# Mutations in a minibinder against survivin isoform 5

The target is isoform 5 of baculoviral IAP repeat-containing protein 5 (survivin).

Target sequence: MGAPTLPPAWQPFLKDHRISTFKNWPFLEGCACTPERMAEAGFIHCPTENEPDLAQCFFCFKELEGWEPDDDPIEEHKKHSSGCAFLSVKKQFEELTLGEFLKLVRETLPPPRSFIR

Starting minibinder sequence: GYSREEALDYVREQLRAVLESARRNGASFREQVARVANVLAQYREEFGLSDEDIISLIDFAAENQ

Predicted structure:
Amino acid sequence: MGAPTLPPAWQPFLKDHRISTFKNWPFLEGCACTPERMAEAGFIHCPTENEPDLAQCFFCFKELEGWEPDDDPIEEHKKHSSGCAFLSVKKQFEELTLGEFLKLVRETLPPPRSFIR
Amino acid sequence: GYSREEALDYVREQLRAVLESARRNGASFREQVARVANVLAQYREEFGLSDEDIISLIDFAAENQ
């Protein structure tokens, strides 16, 4: 059948999904923080009226804004949330074993309400 | 009615069945993930499972891939 459909809560684990969240993102070809690079670093685009460039890591929930063209998303993520386990994942999603992937999902449960930084 | 243990056993059997079917049919990694995720989402709602229950079912699925 076509591309697999995940429940909404699991969709952010897919890089393609994270890329698709970037709408009206101003940093395209030529910038360091393109949607593809942002997604590779774990970010989804979460714009609000007052914070049009707000991005959030899907895994650790760290929110960052004030992006500039030369910002490296991976380095910004490490700087502001050095303990995020997603940053330690060296494999592409499709290179993970099912067990490895499920352990990552387990780390997002229960949602860390007091840990949203 | 059913007990919590009976509900968890039922979900474990569903997970085993989905994983065995995926192996037999050569399902892609994405499809395997989707099947597990949808079993968990469906039965979490149907049986009112706690986060601790879901963690134990995830561990079960990881051991039975």

All structures here are predictions, and every binding outcome is computed from them rather than measured.

## Arg30Asp and Ala34His

The starting minibinder is the template, a role that passes to any design improving on it. In its second helix, Arg30 touches target Leu14 and Phe93, and Ala34 touches target Pro4. With Arg30Asp and Ala34His, it is predicted to bind far worse. No reliable binding mode emerges; a short acid beside hydrophobic groups, or crowding at Pro4, could be responsible.

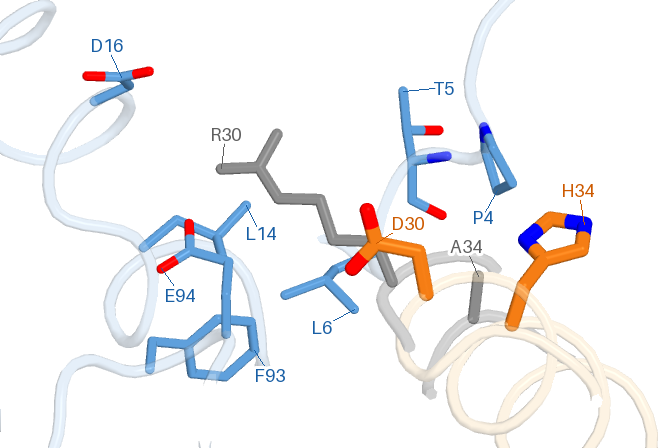
Arg30Asp and Ala34His near target Pro4, Leu14 and Phe93, with old side chains gray, new ones orange and target residues blue. Here and below, any dashes link polar atoms that lie close in one sampled model; the text counts only contacts that most of the models share.

## Ala62Tyr and Gln65Trp

These mutations replace third-helix Ala62, which contacts target Leu102, and terminal Gln65, which hydrogen-bonds to the backbone of target Leu98 and Gly99. The modelled interaction gets much weaker, and the binder's placement becomes uncertain. Two large rings may not fit against this target helix.

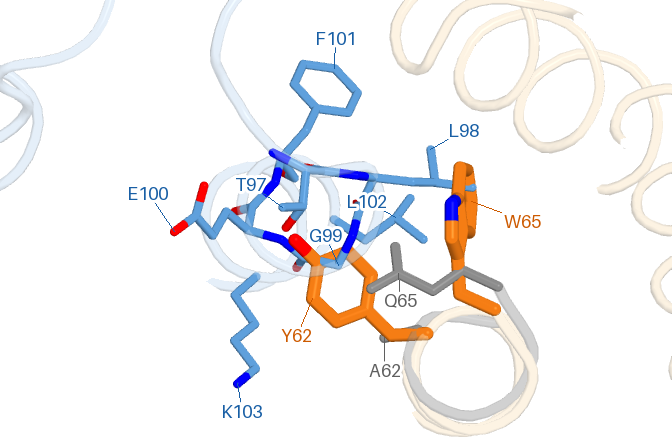
Ala62Tyr and Gln65Trp, overlaid on the template's pose, near target Leu98, Gly99 and Leu102.

## Phe29Met and Ile58Tyr

Binder Phe29 lies against target Phe93, Glu94, Leu96, Thr97, Leu98 and Phe101, while Ile58 meets target Leu102 and Arg106. The Phe29Met and Ile58Tyr design underperforms in silico. Without a dependable pose the cause is unclear, though tyrosine may fit an aliphatic site poorly.

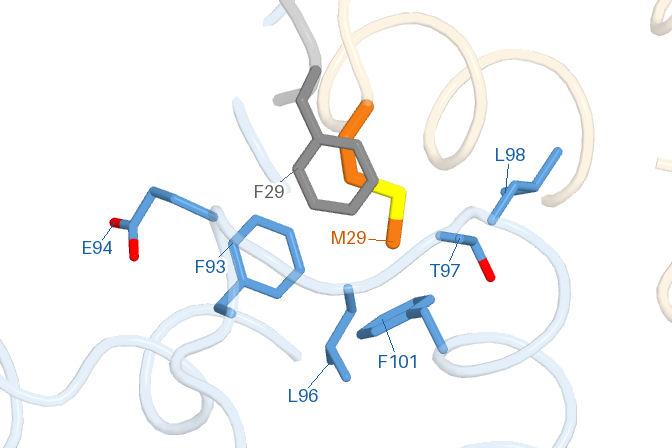
Phe29Met beside target Phe93, Leu98 and Phe101.

## Arg30Tyr, Leu40Tyr and Ile55Leu

This design alters the binder residues touching target Leu14 and Phe93 (Arg30), Trp10 (Leu40), and Arg106 and Leu109 (Ile55). It is disfavored by the calculation. Its position on the target is unresolved, so the mutations cannot be judged separately.

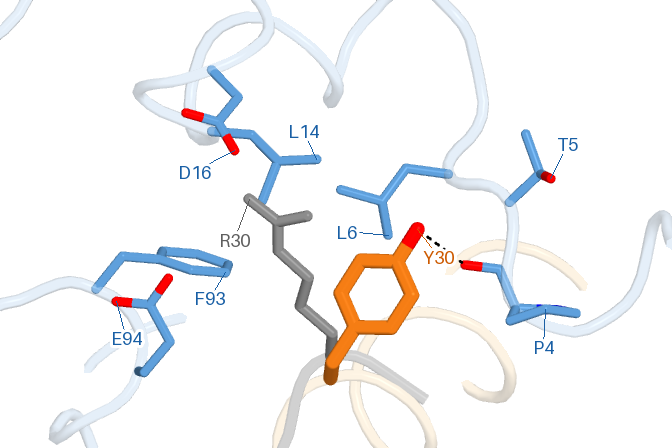
Arg30Tyr near target Leu14, Phe93 and Glu94.

## Leu19Tyr and Ala62Phe

Leu19, in the binder's first helix, only grazes target Leu98, and Ala62 rests on target Leu102. Combining Leu19Tyr with Ala62Phe is computed to be highly unfavorable and yields no trustworthy pose. Both designs with a ring at position 62 thus fare badly, suggesting limited room there.

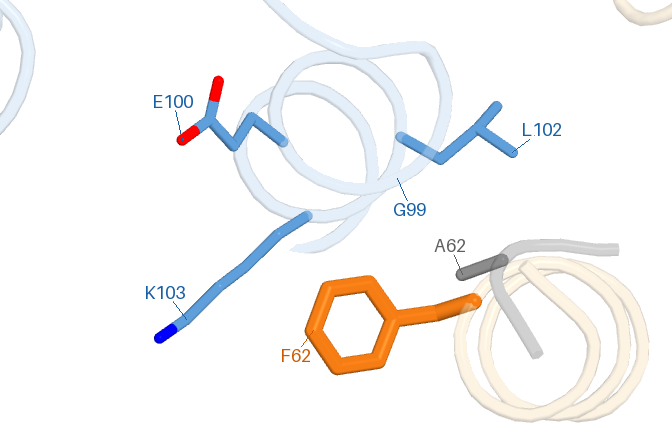
Ala62Phe beside target Leu102 and Lys103.

## Ala41Glu

Ala41, in the binder's second helix, touches target Pro7. With Ala41Glu alone, the design is predicted to bind better and becomes the template. Glutamate keeps the Pro7 contact and reaches target Trp10, adding packing and a hydrogen bond. Its length, and a carboxylate suited to the indole NH, probably explain the gain, even though binder Arg30 loses target Leu14 and binder Val33 loses Trp10.

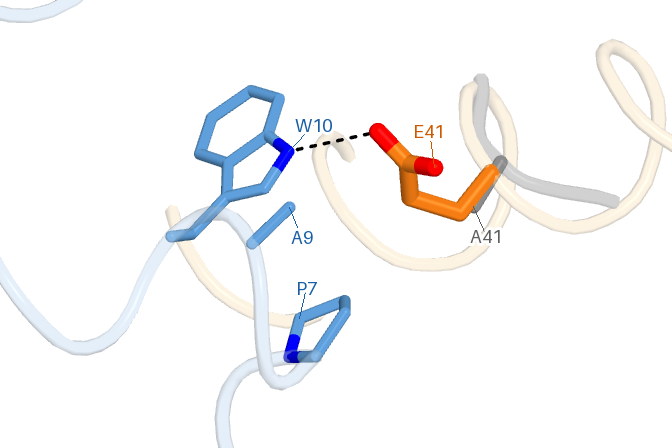
Ala41Glu beside target Pro7 and Trp10.

## Glu31Ile and Ile58Val

In the new template, Glu31 touches target Pro4, and Ile58 spans target Leu102 and Arg106. Glu31Ile with Ile58Val weakens the modelled interaction. Ile31 contacts target Ala3 instead, and Val58 retains only Leu102. Valine, one carbon shorter, may underfill the site, although the shift at position 31 could also matter.

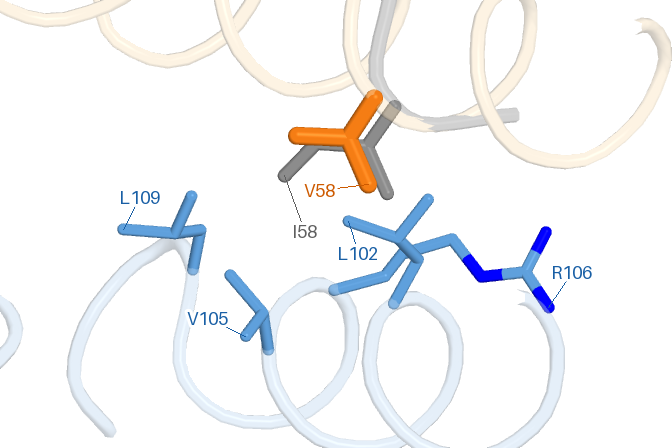
Ile58Val near target Leu102, Val105 and Arg106.

## Val33Ala and Gln65Asp

Binder Val33 sits among target Leu6, Phe93 and Phe101, and Gln65 touches target Leu98 while hydrogen-bonding to the Gly99 backbone. The design carrying Val33Ala and Gln65Asp is predicted to bind worse. Asp65 preserves both interactions, but Ala33 reaches only Phe101. Binder Ala34 picks up Leu6, while binder Phe29 loses target Glu94 and Leu96. A poorly filled hydrophobic pocket is the likelier cause.

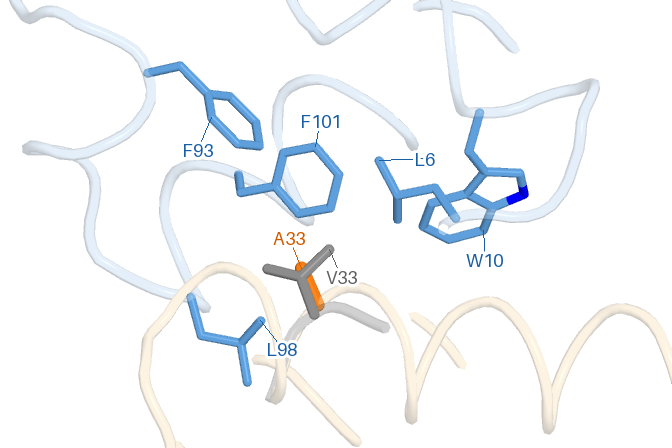
Val33Ala among target Leu6, Phe93 and Phe101.

## Ala37Phe and Ala62Gly

These mutations enlarge one binder alanine, facing target Pro7 and Trp10, and shrink another, facing target Leu102. The calculation strongly disfavors the pair and cannot place the binder with confidence. Phenylalanine may collide with the target's rings, while glycine removes a contacting methyl group and may loosen the third helix.

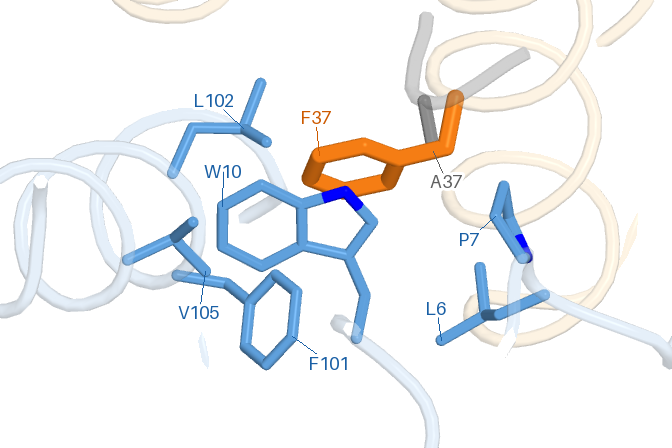
Ala37Phe near target Pro7 and Trp10.

## Gln32Arg and Ala37Gly

Binder Gln32 brushes target Leu98, and Ala37 lies against target Pro7 and Trp10. With Gln32Arg and Ala37Gly, the design outperforms the template in silico, and both mutations are kept. The new residues make only marginal contact with the same partners. Binder Val33 regains Trp10, but binder Asn38 loses Pro7, and binder Glu41 loses its packing and hydrogen bond with Trp10. Glycine may let the helix settle differently, but the contacts do not clearly explain the improvement.

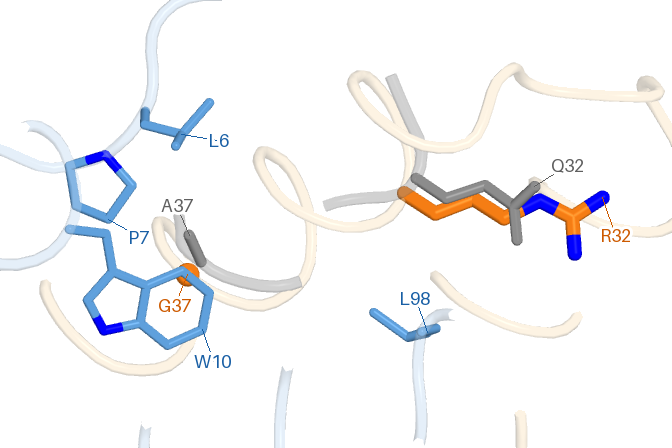
Gln32Arg and Ala37Gly near target Pro7, Trp10 and Leu98.

## Val33Met and Gly37Trp

Binder Val33 now contacts target Leu6, Trp10 and Phe101, with Gly37 just within reach of target Pro7 and Trp10. Introducing Val33Met and Gly37Trp makes the modelled interaction much weaker. No convincing pose remains, plausibly because tryptophan needs space that the target's own rings occupy.

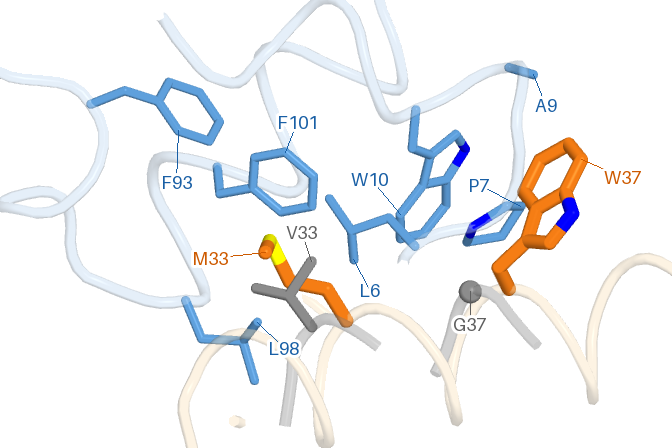
Val33Met and Gly37Trp near target Leu6, Pro7, Trp10 and Phe101.

## Ala34Leu and Leu40Lys

The binder's Ala34 meets target Pro4, and its Leu40 meets target Trp10. Ala34Leu with Leu40Lys is predicted to bind far worse, with no well-defined complex. Like histidine earlier, leucine may crowd position 34, and lysine puts a charge where a nonpolar group covered the indole.

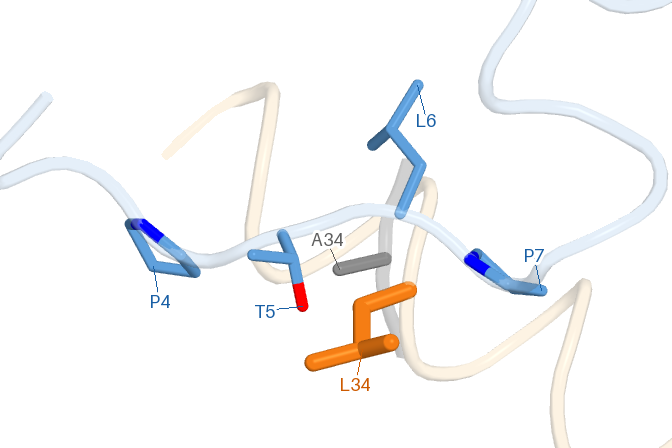
Ala34Leu beside target Pro4, Thr5 and Leu6.

## Glu31Trp and Gly37Tyr

Here aromatic side chains replace binder Glu31, beside target Pro4, and Gly37, which skims target Pro7 and Trp10. The design underperforms badly in silico. Its pose is uncertain, but the result matches the other designs with a ring at position 37, again suggesting crowding.

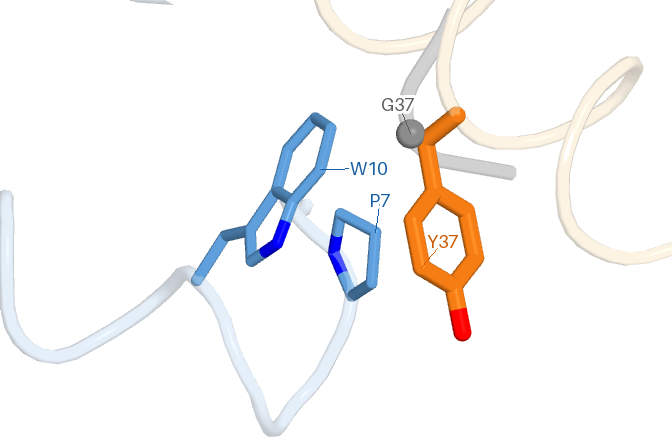
Gly37Tyr beside target Pro7 and Trp10.

## Gly37Asn, Glu41Val and Asp51Thr

Binder Gly37 lies near target Pro7 and Trp10, Glu41 touches Pro7, and third-helix Asp51 touches target Pro110. Mutating them to asparagine, valine and threonine, respectively, is computed to be very unfavorable. No credible binding mode is found. Even asparagine may be too large at position 37, although the other mutations could contribute.

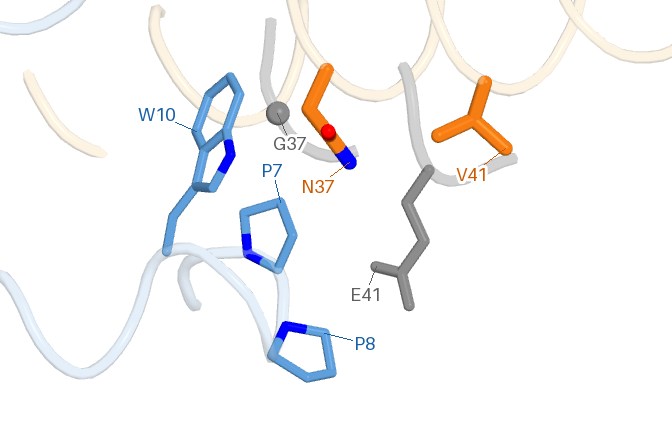
Gly37Asn and Glu41Val near target Pro7, Pro8 and Trp10.

## Asn38His and Ala62Ile

Binder Asn38 hydrogen-bonds to the backbone of target Thr5, and Ala62 contacts target Leu102. Asn38His with Ala62Ile is favored by the calculation and becomes the template. His38 keeps the hydrogen bond and adds contact with target Pro7. Ile62 covers both Leu102 and target Lys103, while binder Gln65 loses target Leu98. Either added contact could explain the gain; position 62 apparently accommodates a branched aliphatic chain more readily than a ring.

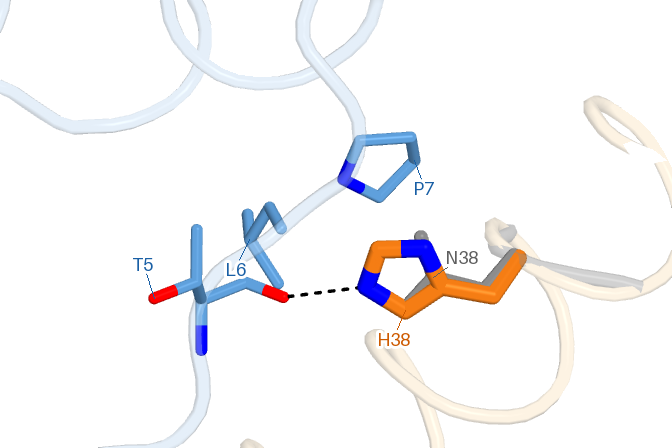
Asn38His beside target Thr5, Leu6 and Pro7.

## Ala17Met, Phe29Asp and Val33Ile

Ala17, in the binder's first helix, has no persistent target contact. Binder Phe29 covers target Phe93, Glu94, Leu96 to Leu98, and Phe101, while Val33 touches target Leu6, Trp10 and Phe101. With Ala17Met, Phe29Asp and Val33Ile, the modelled interaction gets stronger, and all three mutations are retained.

Met17 stays clear of the interface. Asp29 touches target Thr97 and hydrogen-bonds to the Leu98 backbone. Ile33 contacts Trp10, Phe93, Leu98 and Phe101, taking over part of the surface that phenylalanine covered. Binder Arg30 gives up target Leu14 and a hydrogen bond to the target Pro4 backbone, but gains bonds to the Phe93 and Glu94 backbone. The benefit plausibly comes from this joint rearrangement, with isoleucine filling the hydrophobic patch and polar groups satisfying the backbone at its edge.

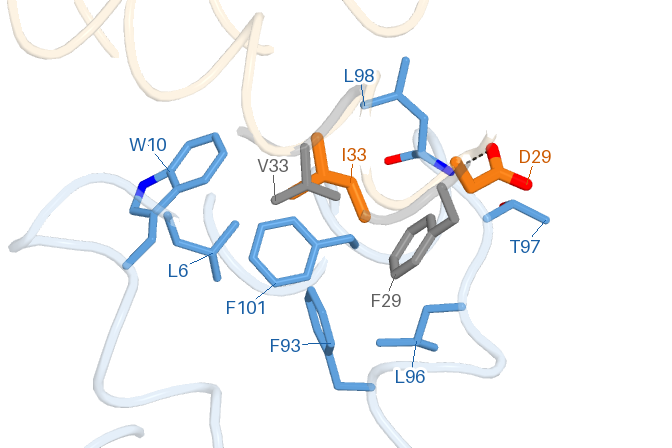
Phe29Asp and Val33Ile near target Trp10, Phe93, Thr97, Leu98 and Phe101.

## The resulting binder and the target's preferences

The best design carries Ala17Met, Phe29Asp, Gln32Arg, Val33Ile, Ala37Gly, Asn38His, Ala41Glu and Ala62Ile. It is predicted to bind far better than the starting minibinder, through a confidently modelled interface.

Final sequence: GYSREEALDYVREQLRMVLESARRNGASDRERIARVGHVLEQYREEFGLSDEDIISLIDFAIENQ

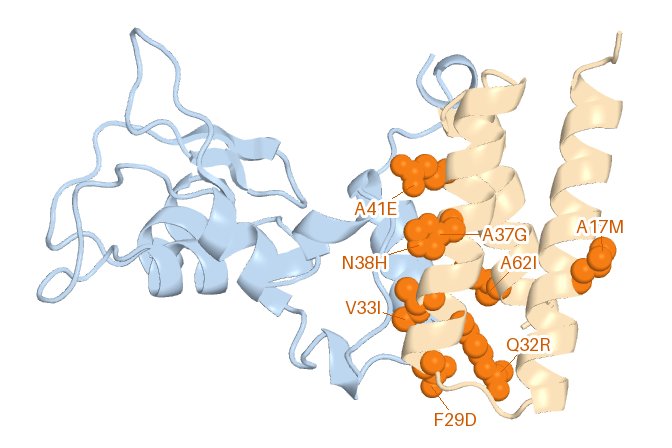
The final complex, with the target pale blue, the binder pale orange and side chains that differ from the start as orange spheres.

The predictions favor aliphatic binder side chains against the target's hydrophobic surface. Ile33 fills the patch formed by target Trp10, Phe93, Leu98 and Phe101, and Leu40 also covers Trp10. Along the third helix, isoleucines 54, 55, 58 and 62 line the target from Leu102 to Leu109.

Around this core, the models favor polar groups that pair with the target backbone: binder Asp29 with Leu98, Arg30 with Phe93, Glu94 and Leu96, His38 with Thr5, Glu52 with Arg113, and Gln65 with Gly99. Binder Asp59 forms a salt bridge with target Arg106, and Glu41 reaches target Pro7 and Pro8.

Facing the target's proline-rich N-terminus, the calculations prefer small binder residues, alanine at 34 and glycine at 37. They argue against enlarging those positions, placing aromatic rings at 62, shortening 33 or 58, or replacing Arg30 or Leu40. Only Ala41Glu is tested alone, so the other preferences are inferred from combined mutations and modelled contacts.